The target is an HPr family phosphocarrier protein from Clostridia incertae sedis.

Target sequence: MLKKTIVIRQEEGLSPRVAARLVRHAQSCACRLECAAPGGQISMKSLMGVLSLGLGCGESITLIADGEDEAAAMETMEALLTKEGEE

Starting antibody Fv, with heavy (HC) and light (LC) chains each numbered sequentially: VH: DVQLVESGGGLVQPGGSRKLSCAASGFTFSKYAMHWVRQAPEMGLEWVAYIEEGGSEKYYGDTVKGRFTISRDNPKNTLFLQMTSLRSEDTAMYYCARGDDYDDTDIYYFSYWGQGTSVTVSS VL: NIMLTQSPSSLAVSAGERVTMSCKSTQSLYLSQLNKNALAWYQQKPGQSPKLLIYWASTRASGVPDRFTGSGSGTDFTLTINSVQPEDLAVYYCHQSQGLDTFGGGTKLEIK

Backbone model:
């Protein structure tokens, strides 16, 4: 199990577009991918869940990855959250 | 008018390889995500693969992951599907489809489909 | 992955009748920031490629007759054909791309 706090560098924060990219990656992973939130853990494989976080650029998200591909999954999640500029 | 034309299908032996092409015209190819969708005889639609506009993000259905590779040549307006380690259950009509974006959400619906190219995997 | 379950798997009706078919999703397809549902419906006539009918759960694609109506929200969606025509003989599929793409199993519509 890996747990990592990441500062969001996407100018849009967790906009629908950024959230959709995160969810698509998370669903391609075999491991459990979750975000620690005040009300409990939220699945990164649920678009509605990720959008509900309401996090903007410069805010932190704490991710939990647990499974066979946890290291690769976390690395790509971090890359998607910290990539500046779009399309 | 938007056109998508698949080619490269045919008969192939189990364990073999085949590369499909999809020629695009009538739109700016590099601005659209592209998809492969297949349909086995008398069966439903199964999504196969996705490639982002620039070609850097690629995702696959569980049944083809590790065996199929989607790619694109934007200057030539062409989408590809490299298939390897083919099995009888890969027998299908293969369609390319243009991914139209729901209001810049990177969530897609398929406004345009090609006519398909048939792949038959048989001894 | 998000699974889509369509019902019934097939049905047969006479021309002029009203038809409904269902698509149910294992996760909500509602996008609260846009107040819309990202679900599409496709029509596939015999021997043809699929054709887009509905996107945003209820928006008809260009050229689609107004007898086709999409409705529903969240996890439950319906395609309705208010007065079935002979040319509506097809298999109808629902589709989502909110995560990795999936299609429903299809509903085959036959005209008696």
């Amino acid at each position: 199990m890996l747990k990592k706090t990441i500062v969001i560098r996407q100018e849009e924060g967790l906009s629908p577009r950024v959230a959709a990219r995160l969810v698509r990656h998370a669903q391609s992973c075999a491991c459990r991918l979750e975000c620690a939130a005040p009300g409990g853990q939220i699945s990164m494989k649920s678009l509605m869940g990720v959008l509900s976080l309401g996090l903007g650029c410069g805010e932190s998200i704490t991710l939990i990855a647990d499974g066979e591909d946890e290291a690769a999954a976390m690395e790509t999640m971090e890359a998607l959250l910290t990539k500046e500029g779009e399309e | 008018d938007v056109q998508l034309v698949e080619s490269g299908g045919g008969l192939v032996q189990p364990g073999g390889s085949r590369k499909l092409s999809c020629a695009a015209s009538g739109f700016t190819f590099s601005k659209y995500a592209m998809h492969w969708v297949r349909q086995a005889p008398e069966m439903g639609l199964e999504w196969v693969a996705y490639i982002e506009e620039g070609g850097s993000e690629k995702y696959y259905g569980d049944t083809v992951k590790g065996r199929f590779t989607i790619s694109r040549d934007n200057p030539k307006n062409t989408l590809f599907l490299q298939m390897t380690s083919l099995r009888s259950e890969d027998t299908a009509m293969y369609y390319c489809a243009r991914g139209d974006d729901y209001d810049d959400t990177d969530i897609y619906y398929f406004s345009y489909w090609g006519q398909g190219t048939s792949v038959t995997v048989s001894s | 992955n998000i699974m889509l379950t369509q019902s019934p798997s097939s049905l047969a009706v006479s021309a002029g009748e009203r038809v409904t078919m269902s698509c149910k999703s294992t996760q909500s397809l509602y996008l609260s920031q846009l107040n819309k549902n990202a679900l599409a419906w496709y029509q596939q006539k015999p021997g043809q490629s699929p054709k887009l009918l509905i996107y945003w759960a209820s928006t008809r694609a260009s050229g689609v007759p107004d007898r086709f109506t999409g409705s529903g929200s969240g996890t439950d969606f319906t395609l309705t054909i208010n007065s079935v025509q002979p040319e509506d003989l097809a298999v109808y599929y629902c589709h989502q791309s909110q995560g990795l793409d999936t299609f429903g199993g299809g509903t085959k519509l036959e005209i008696k």

Every structure here, and every verdict on whether a substitution strengthens, weakens or preserves binding, is computed rather than measured.

## HC position 106

Is HC p.Asp106Trp predicted to improve on the starting design, our first reference? No, it is a step backward. In CDR-H3, the aspartate lies against target Arg17 and Arg21 and forms a salt bridge with the latter. Tryptophan keeps the Arg17 contact and a backbone hydrogen bond to target Arg24, but loses Arg21. Bulk seems a poor replacement for negative charge here.

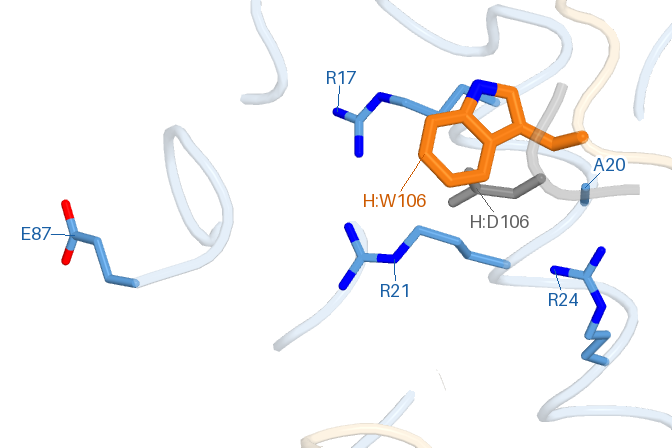
HC p.Asp106Trp near target Arg17, Arg21 and Arg24, with the old side chain gray, the new one orange and target residues blue. Dashes in these pictures mark polar contacts in a single prediction; the text counts only contacts that most of the models share.

## HC 105 and LC 33

Should we expect HC p.Thr105Leu with LC p.Gln33Tyr to keep, gain or lose binding? It is likely to lose a great deal. The threonine in CDR-H3 and the glutamine in CDR-L1 both rest on target Pro16. Larger side chains may crowd that spot, but the variant cannot be placed reliably on the target, and neither substitution can be singled out.

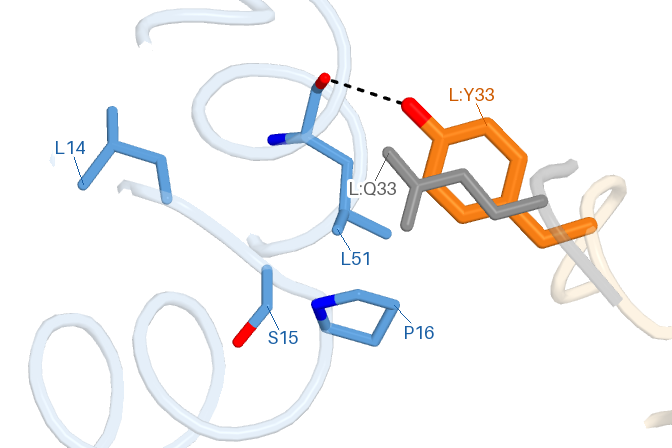
LC p.Gln33Tyr beside target Pro16 and Leu51.

## HC 50 and LC 31

Is HC p.Tyr50Ser with LC p.Leu31Tyr likely to harm binding? Yes, the predicted harm is severe. In the reference, HC Tyr50 in CDR-H2 leans on target Arg24, and LC Leu31 in CDR-L1 meets target Leu47. One side chain shrinks, the other grows, and no convincing complex emerges to show which matters.

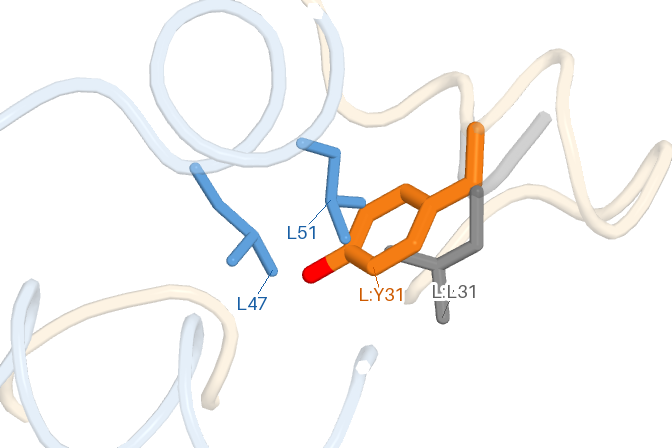
LC p.Leu31Tyr with target Leu47 and Leu51.

## LC position 99

Does LC p.Gly99Phe push the predicted affinity up or down? Sharply down. This CDR-L3 glycine just grazes target Val23, Arg24 and Gln27. The variant's binding mode is uncertain, but a phenyl ring plausibly has no room so near the helix. A lightly contacting glycine need not mark an empty pocket.

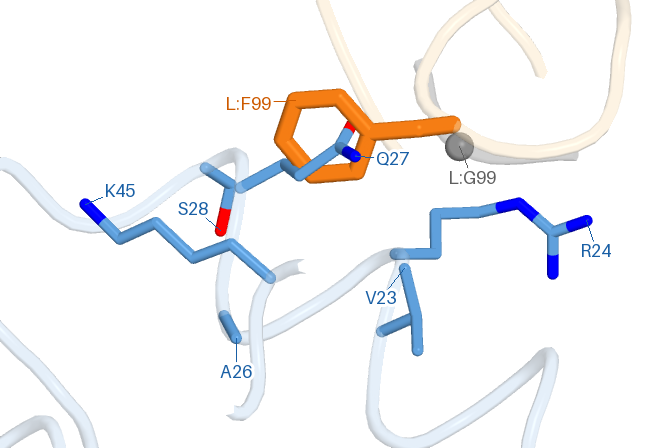
LC p.Gly99Phe laid onto the reference pose, by target Val23, Arg24 and Gln27.

## LC position 100

Would LC p.Leu100Ala be predicted to beat the reference? No, it falls far behind. The CDR-L3 leucine nestles against target Gln27 and Ser28, and its backbone hydrogen-bonds to Gln27. Alanine could offer the same backbone, yet yields no dependable complex, suggesting that the larger hydrophobic side chain helps seat the loop.

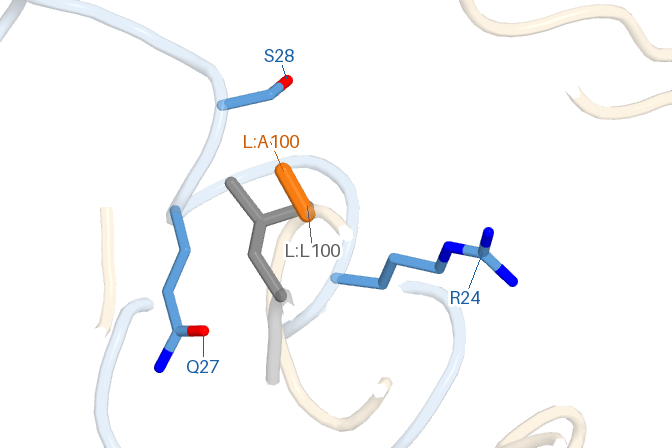
LC p.Leu100Ala with target Arg24, Gln27 and Ser28.

## HC positions 50 and 104

Is HC p.Tyr50Asp with HC p.Asp104Glu expected to keep, gain or lose binding? To lose it, by a wide margin. HC Asp50 trades the tyrosine's packing for a salt bridge with target Arg24, which also gains polar contacts from LC Ser97 and LC Asp101 but loses its hydrogen bond to the HC Asp106 backbone. HC 104 only brushes target Arg17 either way. Packing around Arg24 may matter more than added charge pairs, though the substitutions are not separated.

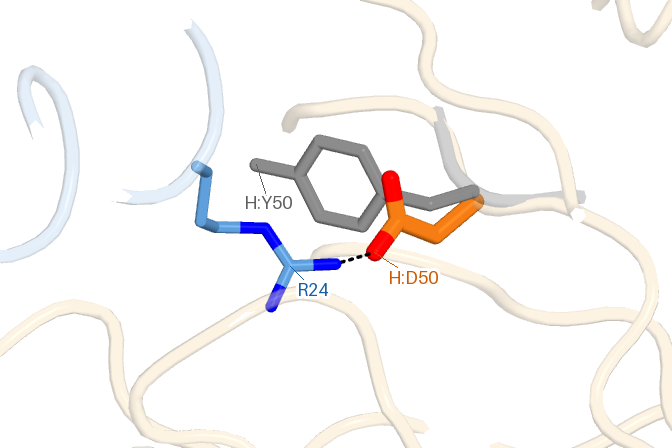
HC p.Tyr50Asp next to target Arg24.

## LC position 27

Is LC p.Gln27Arg likely to hurt binding? Yes, it probably does. The CDR-L1 glutamine skims target Gln27, Lys45 and Ser46. Arginine skims only Ser46, and neighbouring LC Ser28 loses target Met48. A positive charge near Lys45 may be unwelcome, even at the rim of the interface.

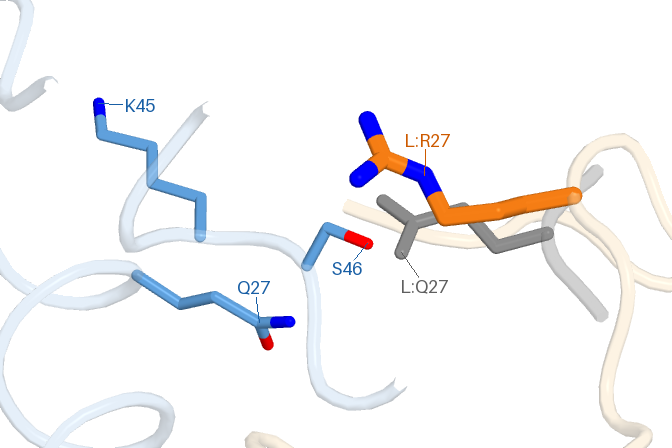
LC p.Gln27Arg near target Gln27, Lys45 and Ser46.

## LC position 31

Which way does LC p.Leu31Tyr alone move the modelled affinity? A long way down. Where leucine fits against target Leu47, tyrosine leaves the binder without a trustworthy placement, perhaps because its ring and hydroxyl suit this aliphatic patch poorly. This substitution could explain the earlier paired result by itself, so the effect of serine at HC 50 remains unknown.

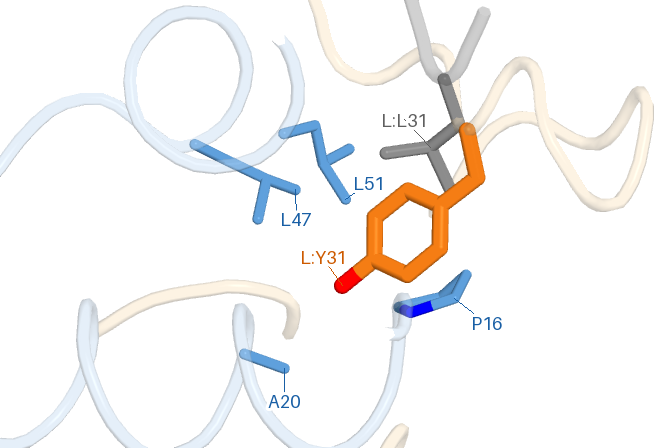
LC p.Leu31Tyr among target Pro16, Ala20, Leu47 and Leu51.

## HC 50 and LC 97

Is HC p.Tyr50Leu with LC p.Ser97Ala a predicted improvement on the reference? Yes, and both are carried into the new reference. Leucine still presses against target Arg24, while alanine in CDR-L3 gives up the serine's faint contact with it. Arg24 gains a salt bridge from HC Glu52 and packing from HC Tyr108, and HC Ile107 shifts from target Ala20 to Leu47, although some packing on target Ser28 and Met48 goes. Smaller neighbours may let the arginine settle better, but the credit belongs to the pair.

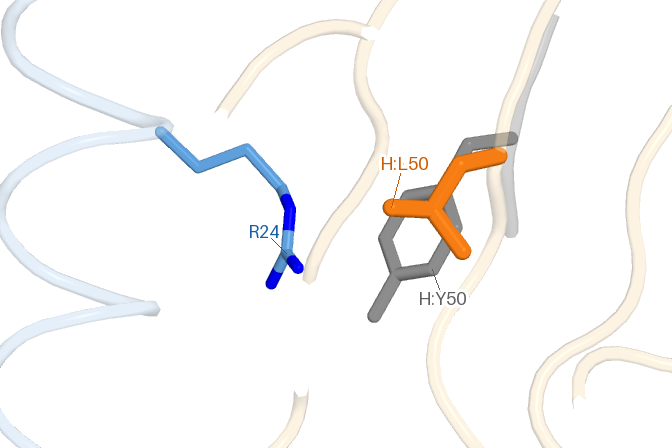
HC p.Tyr50Leu against target Arg24.

## HC positions 57 and 59

Do we expect HC p.Glu57Leu with HC p.Tyr59Lys to keep, gain or lose binding? A heavy loss is likely. In CDR-H2, the glutamate lies at the fringe of target Arg21, Leu80 and Lys83, while the tyrosine covers target Arg24 and His25 and hydrogen-bonds to the histidine. The new contacts cannot be assigned, but removing an acid and adding a base probably suits this positive surface badly.

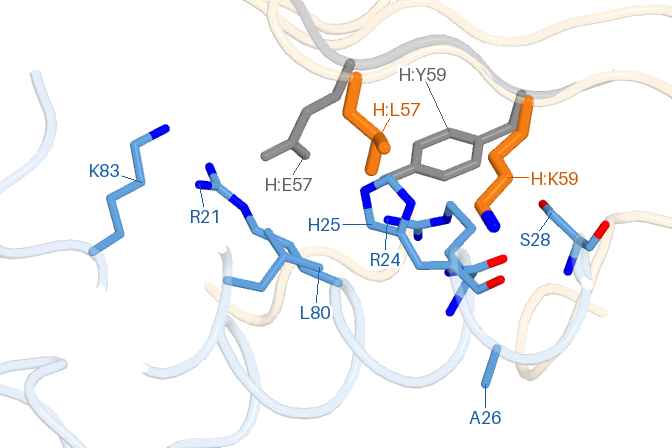
HC p.Glu57Leu and HC p.Tyr59Lys laid onto the reference pose, near target Arg21, Arg24, His25 and Lys83.

## HC 108 and LC 99

Is HC p.Tyr108Pro with LC p.Gly99Lys likely to damage binding? Yes, badly, and no clear bound arrangement is found. Proline removes the ring that flanks target Arg24 and constrains the CDR-H3 backbone. Lysine brings bulk and positive charge where glycine sat near the same arginine. Either could be responsible.

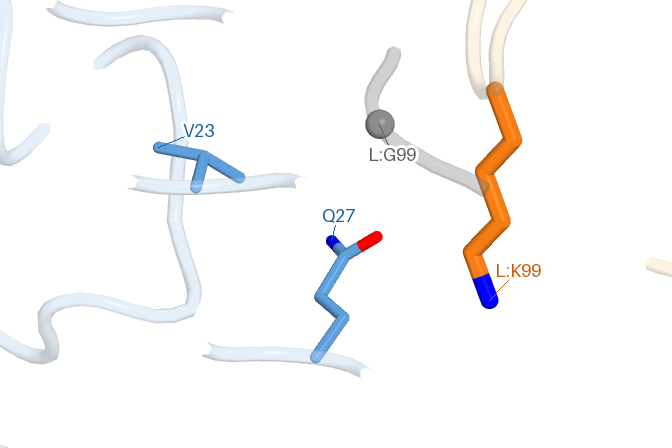
LC p.Gly99Lys by target Val23 and Gln27.

## HC positions 104 and 105

Do HC p.Asp104Trp and HC p.Thr105Ile together send the computed affinity up or down? Down. Their own contacts explain little, since HC 104 still grazes target Arg17 and HC 105 still rests on target Pro16. Elsewhere, polar contacts to target Arg17 and Arg24 appear, while some packing on target Leu47, Met48 and Arg24 disappears, apparently an unfavorable trade.

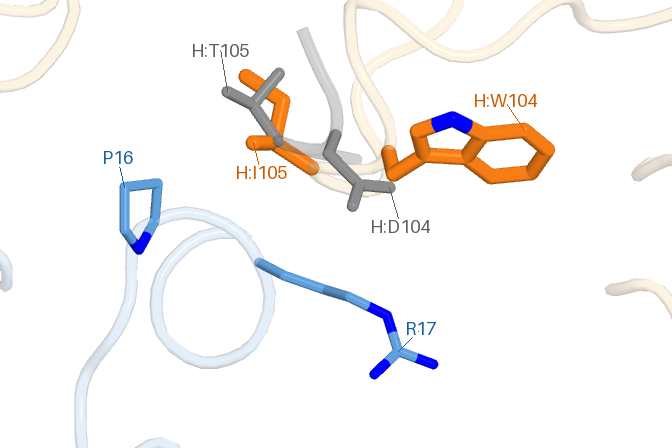
HC p.Asp104Trp and HC p.Thr105Ile with target Pro16 and Arg17.

## HC position 106 again

Is HC p.Asp106Gln predicted to do better than the reference? No, it does worse. Glutamine keeps the backbone hydrogen bond to target Arg24 and lies against target Arg21, but forfeits the Arg21 salt bridge and the packing on target Arg17. Since tryptophan also loses that bridge, the charge looks like the valuable feature.

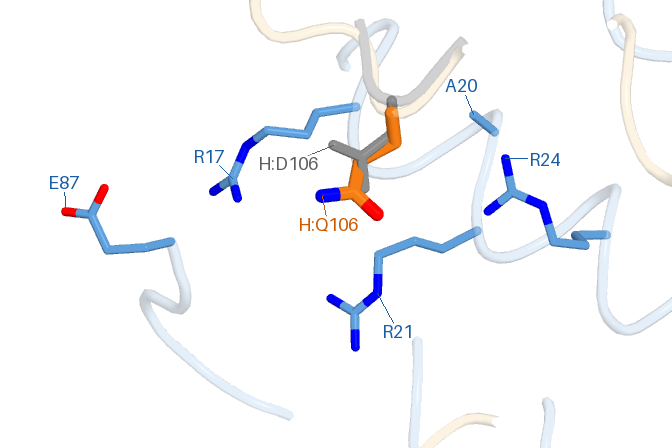
HC p.Asp106Gln near target Arg17, Arg21 and Arg24.

## LC position 98

Should LC p.Gln98Lys keep, gain or lose binding? It is expected to lose substantially. This CDR-L3 glutamine sits against target Leu47 and hydrogen-bonds through its backbone to target Gln27. With lysine the binder's position is unresolved, possibly because a charge is costly to bury beside a leucine.

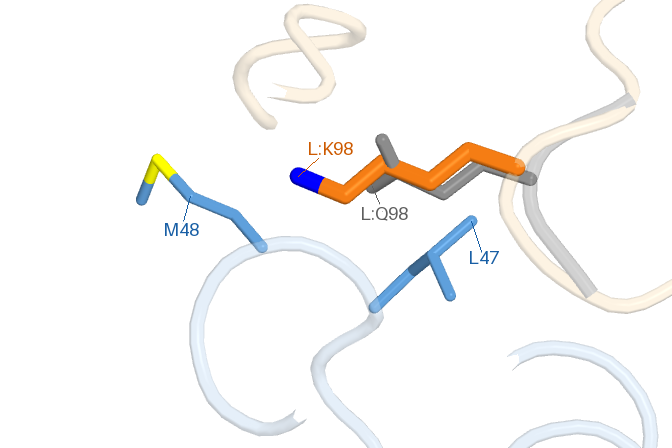
LC p.Gln98Lys laid onto the reference pose, beside target Leu47 and Met48.

## HC position 50

Is HC p.Leu50Ile likely to be harmful to binding? No, it is likely beneficial, and this variant becomes the reference. Both isomers pack against target Arg24, but now HC Glu53 forms a salt bridge with target Arg21, and HC Tyr59 and LC Leu100 reach target Ser28. Branching nearer the backbone may subtly improve how the surrounding loops sit.

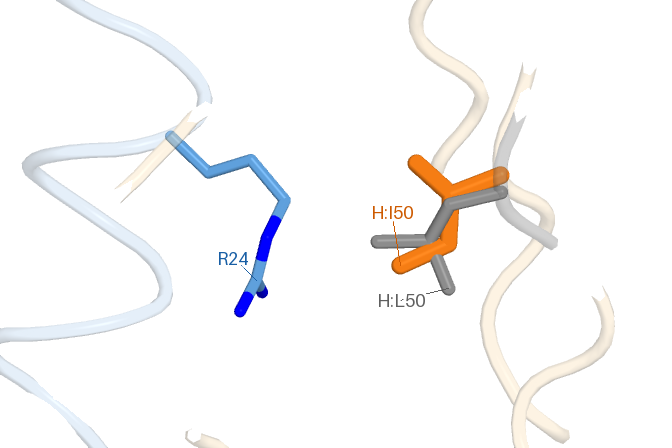
HC p.Leu50Ile against target Arg24.

## HC 108 and LC 33

Does HC p.Tyr108Thr with LC p.Gln33Tyr raise or lower the predicted affinity? It lowers it greatly. Threonine fails to hold the contact with target Arg24. LC Tyr33 spreads over target Pro16, Met48 and Leu51, but lacks the glutamine's hydrogen bond to the Met48 backbone. CDR-H3 also loses packing on Pro16 and Leu47, and HC Glu53 its salt bridge, losses the new ring apparently cannot repay.

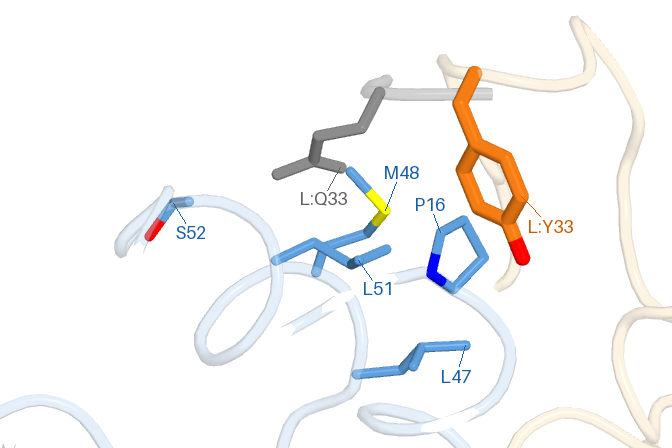
LC p.Gln33Tyr among target Pro16, Met48 and Leu51.

## HC position 107

Does the prediction put HC p.Ile107Phe ahead of the reference? No, far behind. Phenylalanine keeps this CDR-H3 position's contact with target Leu47 and adds target Ala20. However, HC Glu57 loses a salt bridge with target Arg21, HC Thr105 leaves target Pro16, and LC Leu31 leaves target Met48. The ring may act as a wedge, gaining contact at its neighbours' expense.

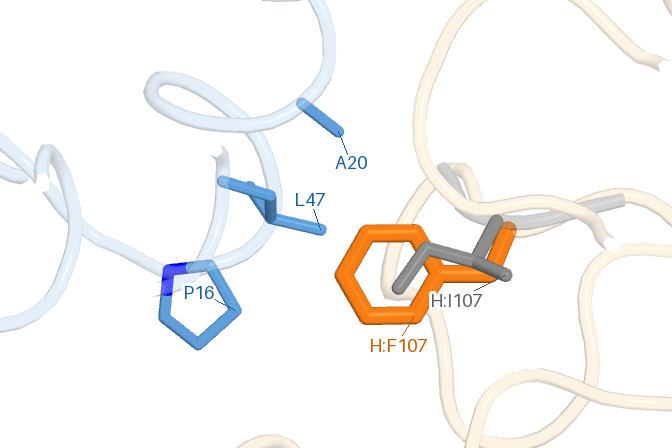
HC p.Ile107Phe with target Pro16, Ala20 and Leu47.

## HC 50 and LC 100

Is HC p.Ile50Val with LC p.Leu100Met expected to keep, gain or lose binding? A large loss is likely. Valine, a carbon shorter, scarcely reaches target Arg24. Methionine keeps the contacts with target Gln27 but drops Arg24 and Ser28, and HC Glu57 loses its bridge to target Arg21. Both substitutions look conservative, yet each thins the packing around Arg24, which may explain their joint cost.

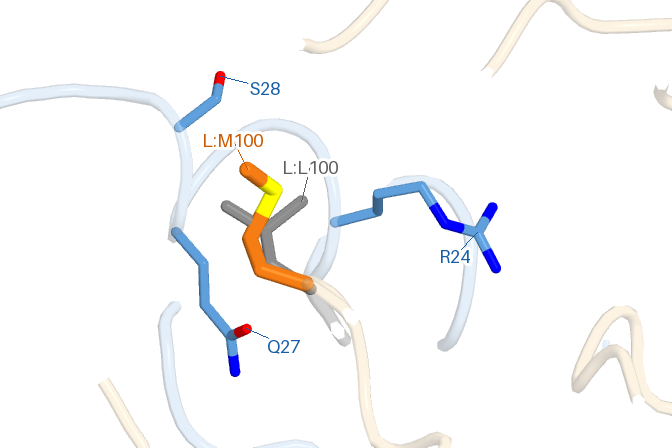
LC p.Leu100Met with target Arg24, Gln27 and Ser28.

## What the target wants

The best design carries HC p.Tyr50Ile and LC p.Ser97Ala. It is predicted to bind far better than the starting design, with a confidently modelled interface.

Final sequence: VH: DVQLVESGGGLVQPGGSRKLSCAASGFTFSKYAMHWVRQAPEMGLEWVAIIEEGGSEKYYGDTVKGRFTISRDNPKNTLFLQMTSLRSEDTAMYYCARGDDYDDTDIYYFSYWGQGTSVTVSS VL: NIMLTQSPSSLAVSAGERVTMSCKSTQSLYLSQLNKNALAWYQQKPGQSPKLLIYWASTRASGVPDRFTGSGSGTDFTLTINSVQPEDLAVYYCHQAQGLDTFGGGTKLEIK

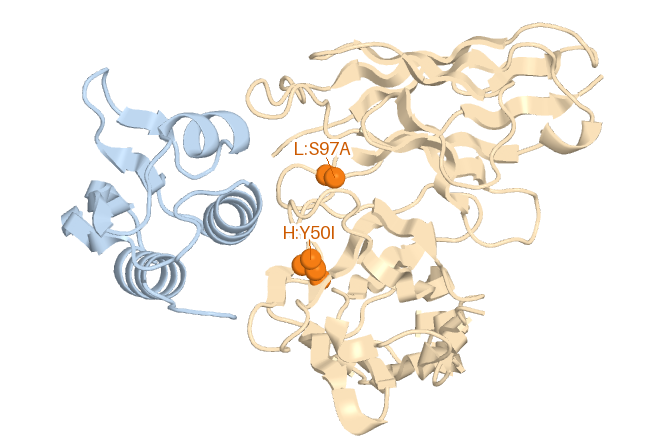
The final complex, with the target pale blue, the binder pale orange, and HC Ile50 and LC Ala97 as orange spheres.

The predictions favor a snug enclosure for target Arg24: isoleucine at HC 50, tyrosines at HC 59 and 108, leucine at LC 100, and a countercharge from HC Glu52. Nearby, LC Ala97 and LC Gly99 stay small, and the CDR-L3 backbone hydrogen-bonds to target Gln27. Acids suit target Arg17 and Arg21, with the best evidence for HC Asp106, joined by HC Glu52, Glu53, Glu57 and Asp104.

Over target Leu47, Met48 and Leu51, the predictions favor medium-sized aliphatic side chains at HC 107 and LC 31, alongside neutral glutamines at LC 33 and 98. They disfavor new aromatic rings at close-fitting positions, added positive charge, removal of the acid at HC 106, and looser packing around target Arg24.